The target is a LexA repressor DNA-binding domain-containing protein from Streptomyces sp. L-9-10.

Target sequence: MPRGLSDEYLAFLSAVYVRVVEVGQRAPIQDLEQVTGTKQATLKGHLRAARQRGFLTKVEGKAGGQLTDKAHNILKRIQPGGTTAEDAR

Starting nanobody, numbered sequentially along the chain: EVQLVESGGGLVQPGGSLRLSCAASDYFFNLYTIGWYRQAPGKGREFVAAITGGGKANYADSVKGRFTISRDNSKNTVYLQMNSLRAEDTAVYYCAASTYARPDLHYWGQGTQVTVSS

Structure prediction before any mutation:
Amino acid sequence: MPRGLSDEYLAFLSAVYVRVVEVGQRAPIQDLEQVTGTKQATLKGHLRAARQRGFLTKVEGKAGGQLTDKAHNILKRIQPGGTTAEDAR
Amino acid sequence: EVQLVESGGGLVQPGGSLRLSCAASDYFFNLYTIGWYRQAPGKGREFVAAITGGGKANYADSVKGRFTISRDNSKNTVYLQMNSLRAEDTAVYYCAASTYARPDLHYWGQGTQVTVSS
């Protein structure tokens, strides 16, 4: 049973997905499943919704995309600031 | 924003066990990798263990075979089971959350003291 296809969830998932594609160790959806614990079929539907609702751009014929300004604005609101491990020493 | 609260620290004899808990307040808990770090007096903060939203764990070499990290996403909680404790495990233990999207940034708890002493 899916939990919350909210704007906040989709923006956050999209940011994780962009990074997973960037590091490129395996098939991106497999890697996303391992990182999130969400099944691949569900992730594909969530990423489709993220693109349809304007959080993640398309790359024709292949995996990937970039975060939109809409996604960046949401992420600033729900994940302000943090401390690097060096700053915390 | 994610907030983390550690608990379970205390005083224990060498060879003993403790279980640390890290409770999180964020509804997107499965998107975070949760880790444990420790800081002994006069030393820098060092990595202990981490676990992804999907349950993949990794450990520092110094704790492999003695410590086990686990998570319960239904309770928004990560656990560190520490067995066969040694004096050199004495430290403040910190829970930290990070995401694959921002792996250089961590959101830290306040820390819990673990003291291993006779």

All structures and binding effects described here are computed predictions, not measurements.

The Y32F variant is predicted to bind worse than its parent, the starting design. In CDR1, either ring rests against the target's Phe12, but the variant loses a distant contact between framework Arg45 and the target's Ala88. Only a hydroxyl is removed, so that group may help position the binder, though the local contacts do not show how.

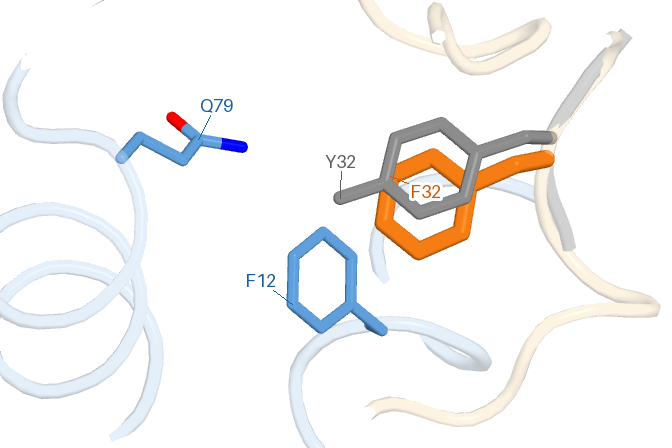
Y32F beside the target's Phe12 and Gln79, with the old side chain gray, the new one orange and target residues blue. Dashes in these pictures mark polar contacts in a single prediction; the text goes by what most predictions agree on, which may be fewer bonds.

Together, L31V and Y32R sharply impair predicted binding, leaving no reliable model of the complex. In the parent, CDR1 Leu31 lies against the target's Tyr9, Phe12, Leu13 and Thr36, and Tyr32 also meets Phe12. Shortening the leucine and putting a charge beside this largely hydrophobic patch could each be costly.

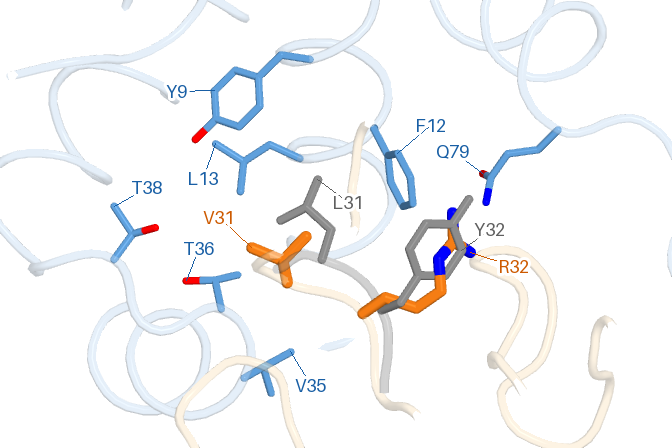
L31V and Y32R overlaid on the parent's pose, near target Tyr9, Phe12, Leu13 and Thr36.

After G54H and D104S, the binder is expected to lose much of its affinity, and its placement becomes uncertain. The parent's CDR2 Gly54 forms backbone hydrogen bonds with the target's Gln34 and Val35, a close approach that histidine might obstruct. CDR3 Asp104 only grazes the target's Thr83 to Ala85, but the pairing leaves its share of the loss unknown.

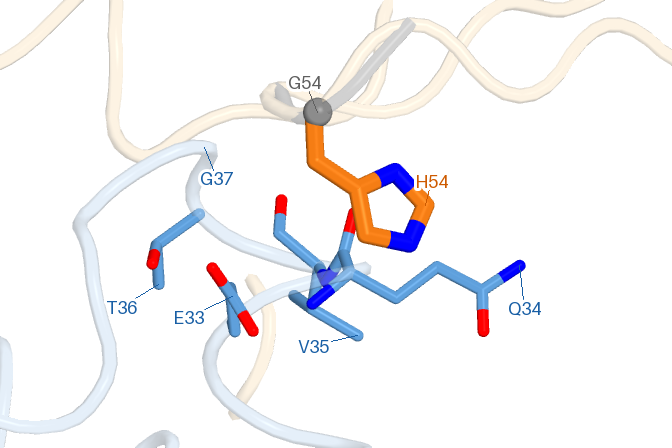
G54H overlaid on the parent's pose, near target Gln34, Val35 and Thr36.

Compared with the parent, the N30Y variant is predicted to bind far worse, with no dependable docking position. CDR1 Asn30 hydrogen-bonds to the backbone of the target's Thr36. A bulky tyrosine probably cannot reproduce that short polar link in the same space.

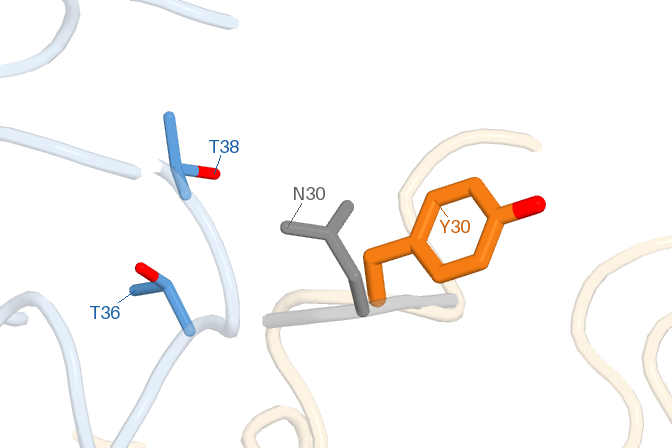
N30Y overlaid on the parent's pose, beside target Thr36 and Thr38.

A101Y improves predicted binding. In CDR3, the small Ala101 reaches only the target's Ala15, whereas tyrosine spreads across Phe12, Ala15, Val16 and Arg19 on that helix and hydrogen-bonds to the target's Gln79. The ring appears to cover nonpolar surface that alanine leaves open, while its hydroxyl finds a polar partner. This variant becomes the parent.

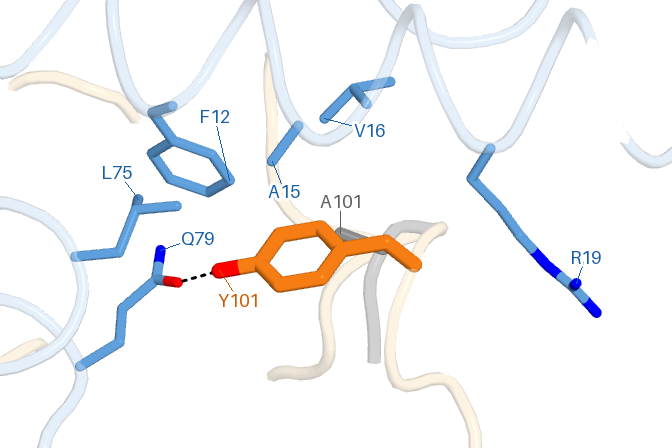
A101Y among target Phe12, Ala15, Val16, Arg19, Leu75 and Gln79.

With G54V and H106D, modelled affinity falls far below the parent's, and no convincing complex emerges. Both positions bind through their backbones, Gly54 to the target's Gln34 and Val35, and CDR3 His106 to its Thr83. A branched valine or a new negative charge could disturb these pairings, even though the bonding atoms remain.

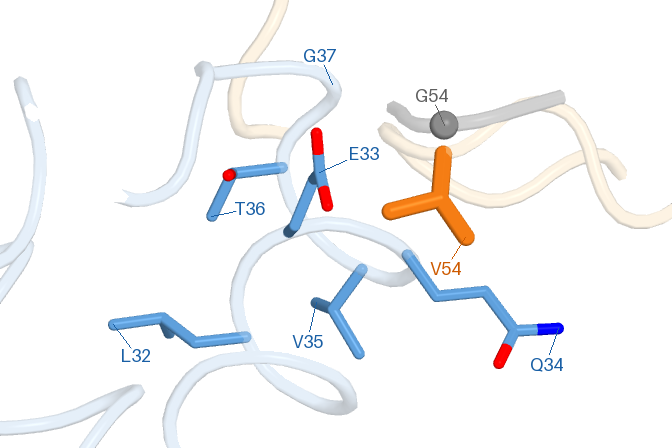
G54V overlaid on the parent's pose, beside the target stretch from Leu32 to Gly37.

The variant with G53L and Y107N is predicted to bind better than the parent. In CDR2, Gly53 offers a backbone hydrogen bond to the target's Val35; leucine instead nestles against Phe12, Val35 and Thr36, plausibly filling hydrophobic space. In CDR3, Tyr107 hydrogen-bonds to the backbone of the target's Gln79 and Gly81, while asparagine gives up those bonds and rests on Pro80.

The surrounding interface shifts too. The binder's Phe28 leaves the target's Tyr9 and Phe12 and gains Ile78, its Asn30 trades the Thr36 bond for contact with Met1, and its Val2 meets Pro80. Neither edit can be credited alone, and both join A101Y in the new parent.

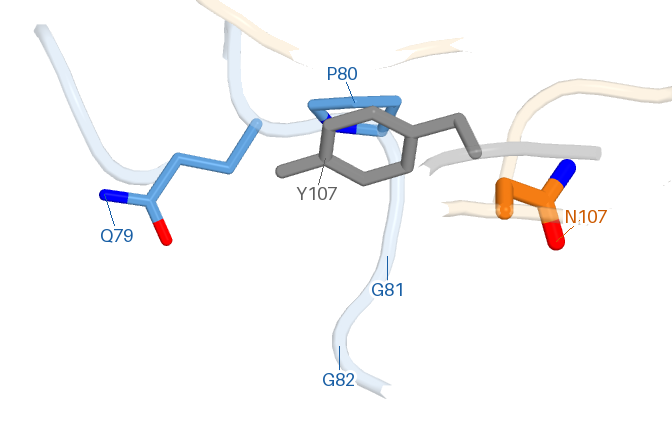
Y107N beside target Gln79, Pro80, Gly81 and Gly82.

L105Y greatly weakens predicted binding, and the binder has no trustworthy placement. CDR3 Leu105 sits against Gly82 in a target loop. A glycine lets neighbours approach closely, so the longer, rigid tyrosine may crowd the loop's backbone.

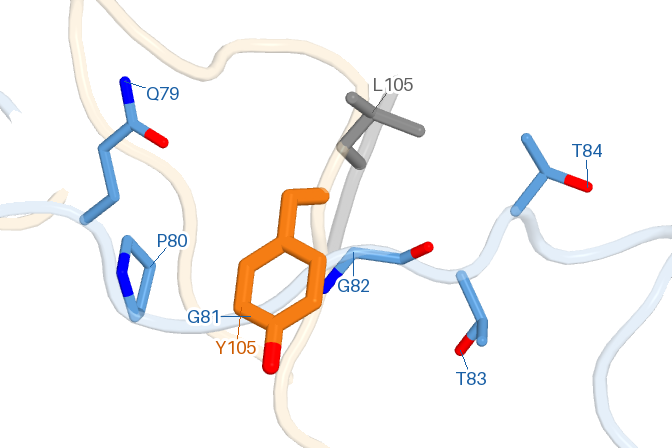
L105Y overlaid on the parent's pose, along the target loop from Gln79 to Thr84.

After D104S alone, a large loss in affinity is predicted, with no well-defined complex. Asp104 hardly reaches the target's Thr83 and Thr84, so its contacts do not explain the result. It may help shape CDR3. This edit could also have contributed to the earlier loss with G54H, although that was on a different parent.

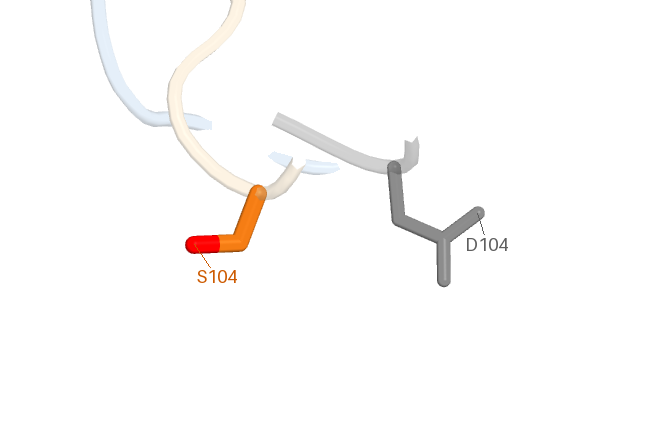
D104S overlaid on the parent's pose, with no target residue close enough to draw.

The variant combining G54D and Y101R is judged far worse in predicted binding, and its docking is unresolved. The parent's Gly54 now pairs with the backbone of the target's Val35, and Tyr101 covers the target's Phe12, Ala15, Val16, Arg19 and Leu75. Aspartate adds bulk and charge at a close backbone approach, while arginine brings a positive charge toward nonpolar surface and the target's Arg19. Either could be responsible.

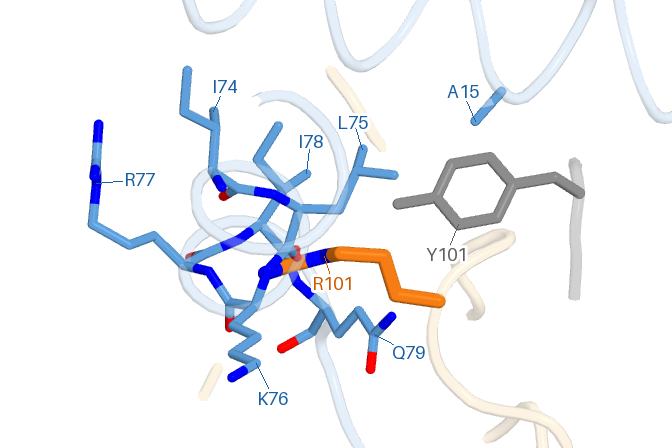
Y101R overlaid on the parent's pose, near target Ala15, Leu75 and Gln79.

L31D with Y101M severely impairs modelled binding and yields no credible arrangement. The binder's Leu31 now touches the target's Met1 and Phe12, unsuitable neighbours for a carboxylate. Methionine keeps position 101 hydrophobic but lacks the flat ring that spans the target helix. The two effects cannot be separated.

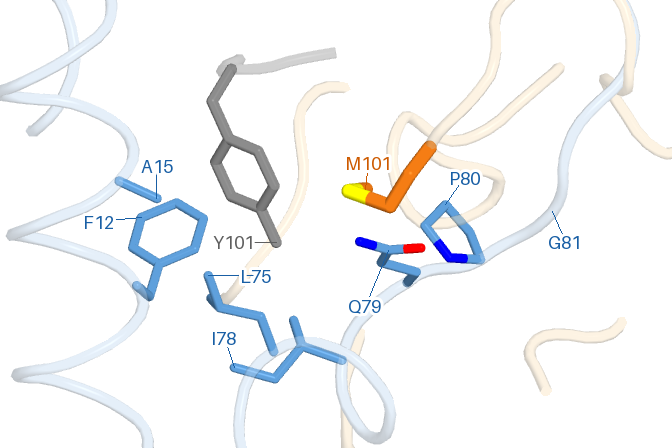
Y101M overlaid on the parent's pose, near target Phe12, Ala15, Leu75 and Ile78.

Following T52I and S98Y, expected affinity drops steeply, and the model settles on no clear pose. CDR2 Thr52 touches the target's Val35 and hydrogen-bonds to its backbone; isoleucine has no hydroxyl to offer there. CDR3 Ser98 only brushes the target's Pro80, and a tyrosine may be too large for its place in the loop.

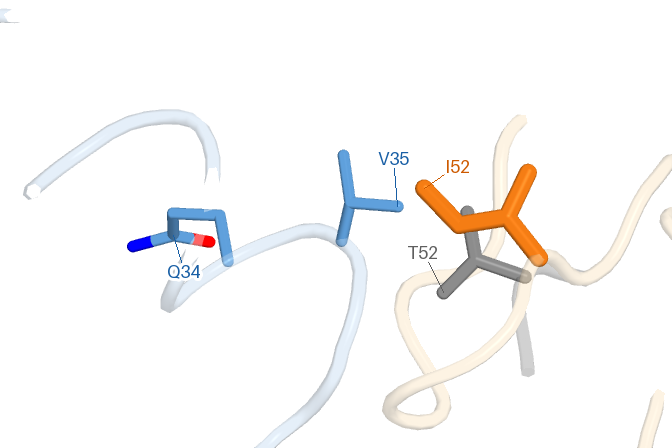
T52I overlaid on the parent's pose, beside target Gln34 and Val35.

Set against the parent, the variant with Y101E and N107Y is predicted to bind far worse, without a reliable pose. Glutamate replaces the binder's Tyr101 with a charge on a mostly nonpolar surface, despite the target's nearby Arg19. Asn107, which lies on the target's Pro80, reverts to a tyrosine that earlier parents accommodate. That makes Y101E the likelier cause, though the reversion is not tested alone.

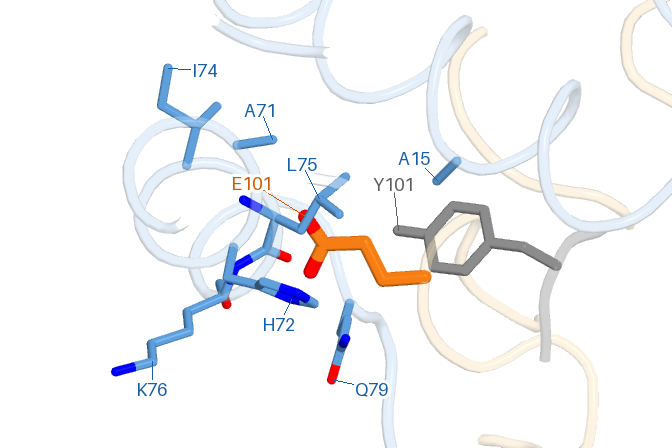
Y101E overlaid on the parent's pose, near target Ala15, Leu75, Lys76 and Gln79.

N30G and Y100W together cut predicted binding sharply, leaving the complex ill-defined. Glycine removes the side chain with which Asn30 meets the target's Met1 and may loosen CDR1. CDR3 Tyr100 fits among the target's Val16, Arg19, Val20 and Val35, where the wider tryptophan may lack room. Either edit might account for the loss.

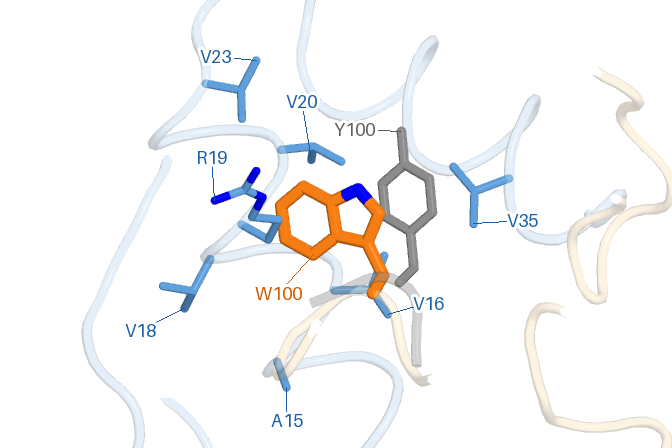
Y100W overlaid on the parent's pose, among target Val16, Arg19, Val20, Val23 and Val35.

After S98N and Y101F, the binder is expected to fall well short of the parent's affinity, with no secure placement. Phenylalanine keeps the ring that covers the target's Phe12 and neighbouring residues, dropping only the hydroxyl, while asparagine enlarges a serine that scarcely meets the target's Pro80. The hydroxyl may matter, or position 98 may need to stay small; the contacts do not decide between them.

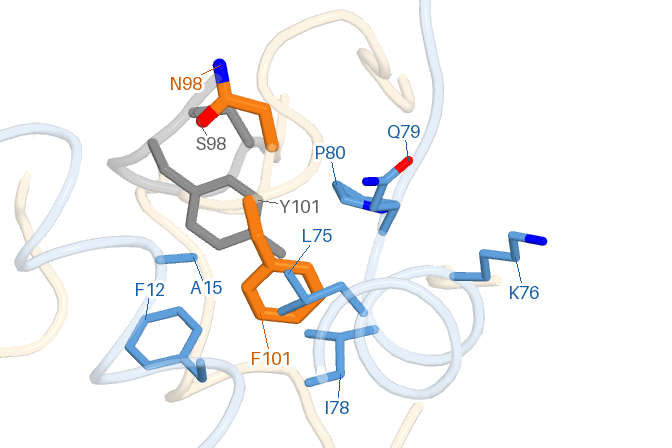
Y101F and S98N overlaid on the parent's pose, near target Phe12, Ala15, Leu75 and Pro80.

The variant carrying Y27M and R102S is computed to bind far worse than the parent and cannot be docked with confidence. CDR1 Tyr27 lies against the target's Met1 and Pro2, and a flexible methionine may substitute poorly for a ring against proline. CDR3 Arg102 makes only glancing contact with the target's Gln79, so any part it plays may be indirect.

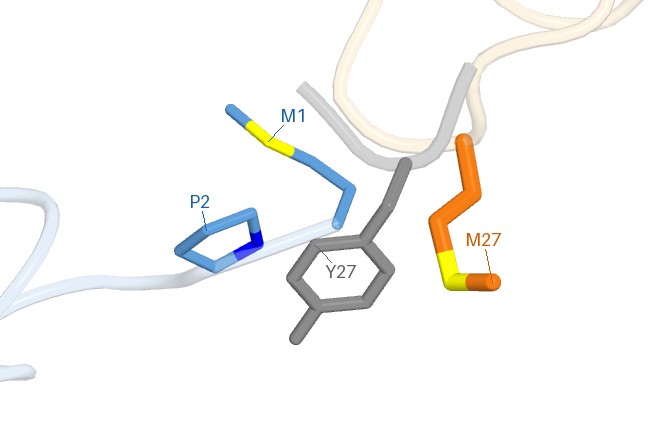
Y27M overlaid on the parent's pose, beside target Met1 and Pro2.

T52M impairs predicted binding, though the complex still forms in the model. Methionine keeps the contact with the target's Val35 but loses threonine's hydrogen bond to that backbone. The binder's Asn107 gains a bond to the backbone of the target's Pro80, evidently without compensating. Together with the variant containing T52I, this suggests that position 52 benefits from a small hydroxyl-bearing side chain.

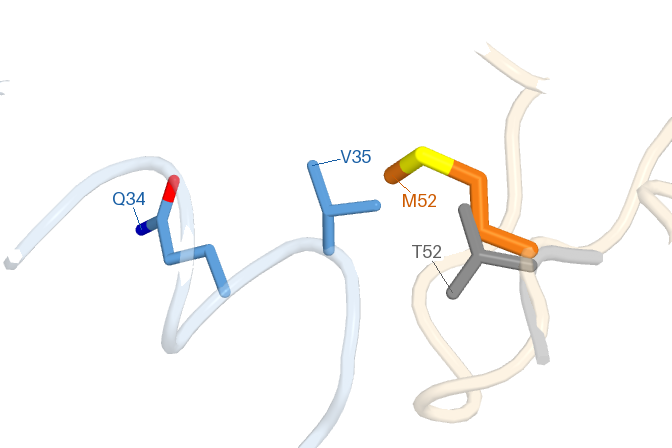
T52M beside target Gln34 and Val35.

The best design overall carries G53L, A101Y and Y107N. It is predicted to bind far better than the starting nanobody, and its modelled interface is moderately confident.

Final sequence: EVQLVESGGGLVQPGGSLRLSCAASDYFFNLYTIGWYRQAPGKGREFVAAITLGGKANYADSVKGRFTISRDNSKNTVYLQMNSLRAEDTAVYYCAASTYYRPDLHNWGQGTQVTVSS

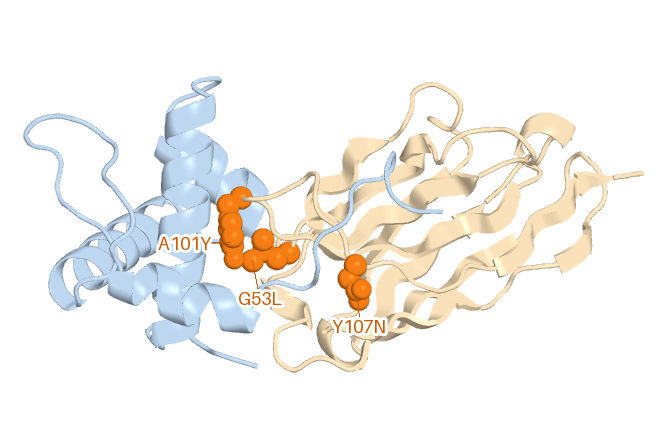
The whole final complex, with the target pale blue, the binder pale orange and side chains that differ from the start shown as orange spheres.

Against this target, the predictions favor aromatic and aliphatic cover for the helical surface around its Phe12, Ala15, Val16, Arg19, Val20 and Val35. The binder supplies this through Tyr100 and Tyr101, with Leu31 and Leu53 flanking the target's Phe12. Tyrosine at 101 is the one gain isolated by a single edit. Beside the target's Val35, the models favor a small hydrogen-bonding threonine at 52 and glycine at 54, although Gly54 is only ever changed alongside another position.

Toward the target's Ile78 to Ala88, the predicted interface relies on hydrogen bonds to its backbone from the binder's Tyr32, His106 and Trp108, with Leu105 and Asn107 lying along the loop. The binder's Tyr27, Phe28 and Asn30 cover the target's N-terminal end.

The predictions argue against tyrosine at binder positions 30 and 105, removing the hydroxyl at 32 or 52, and changing Asp104 to serine despite its slight contact. Less directly, because the evidence comes from paired edits, they also discourage charges on the hydrophobic patch and larger side chains at 54, 98 and 100.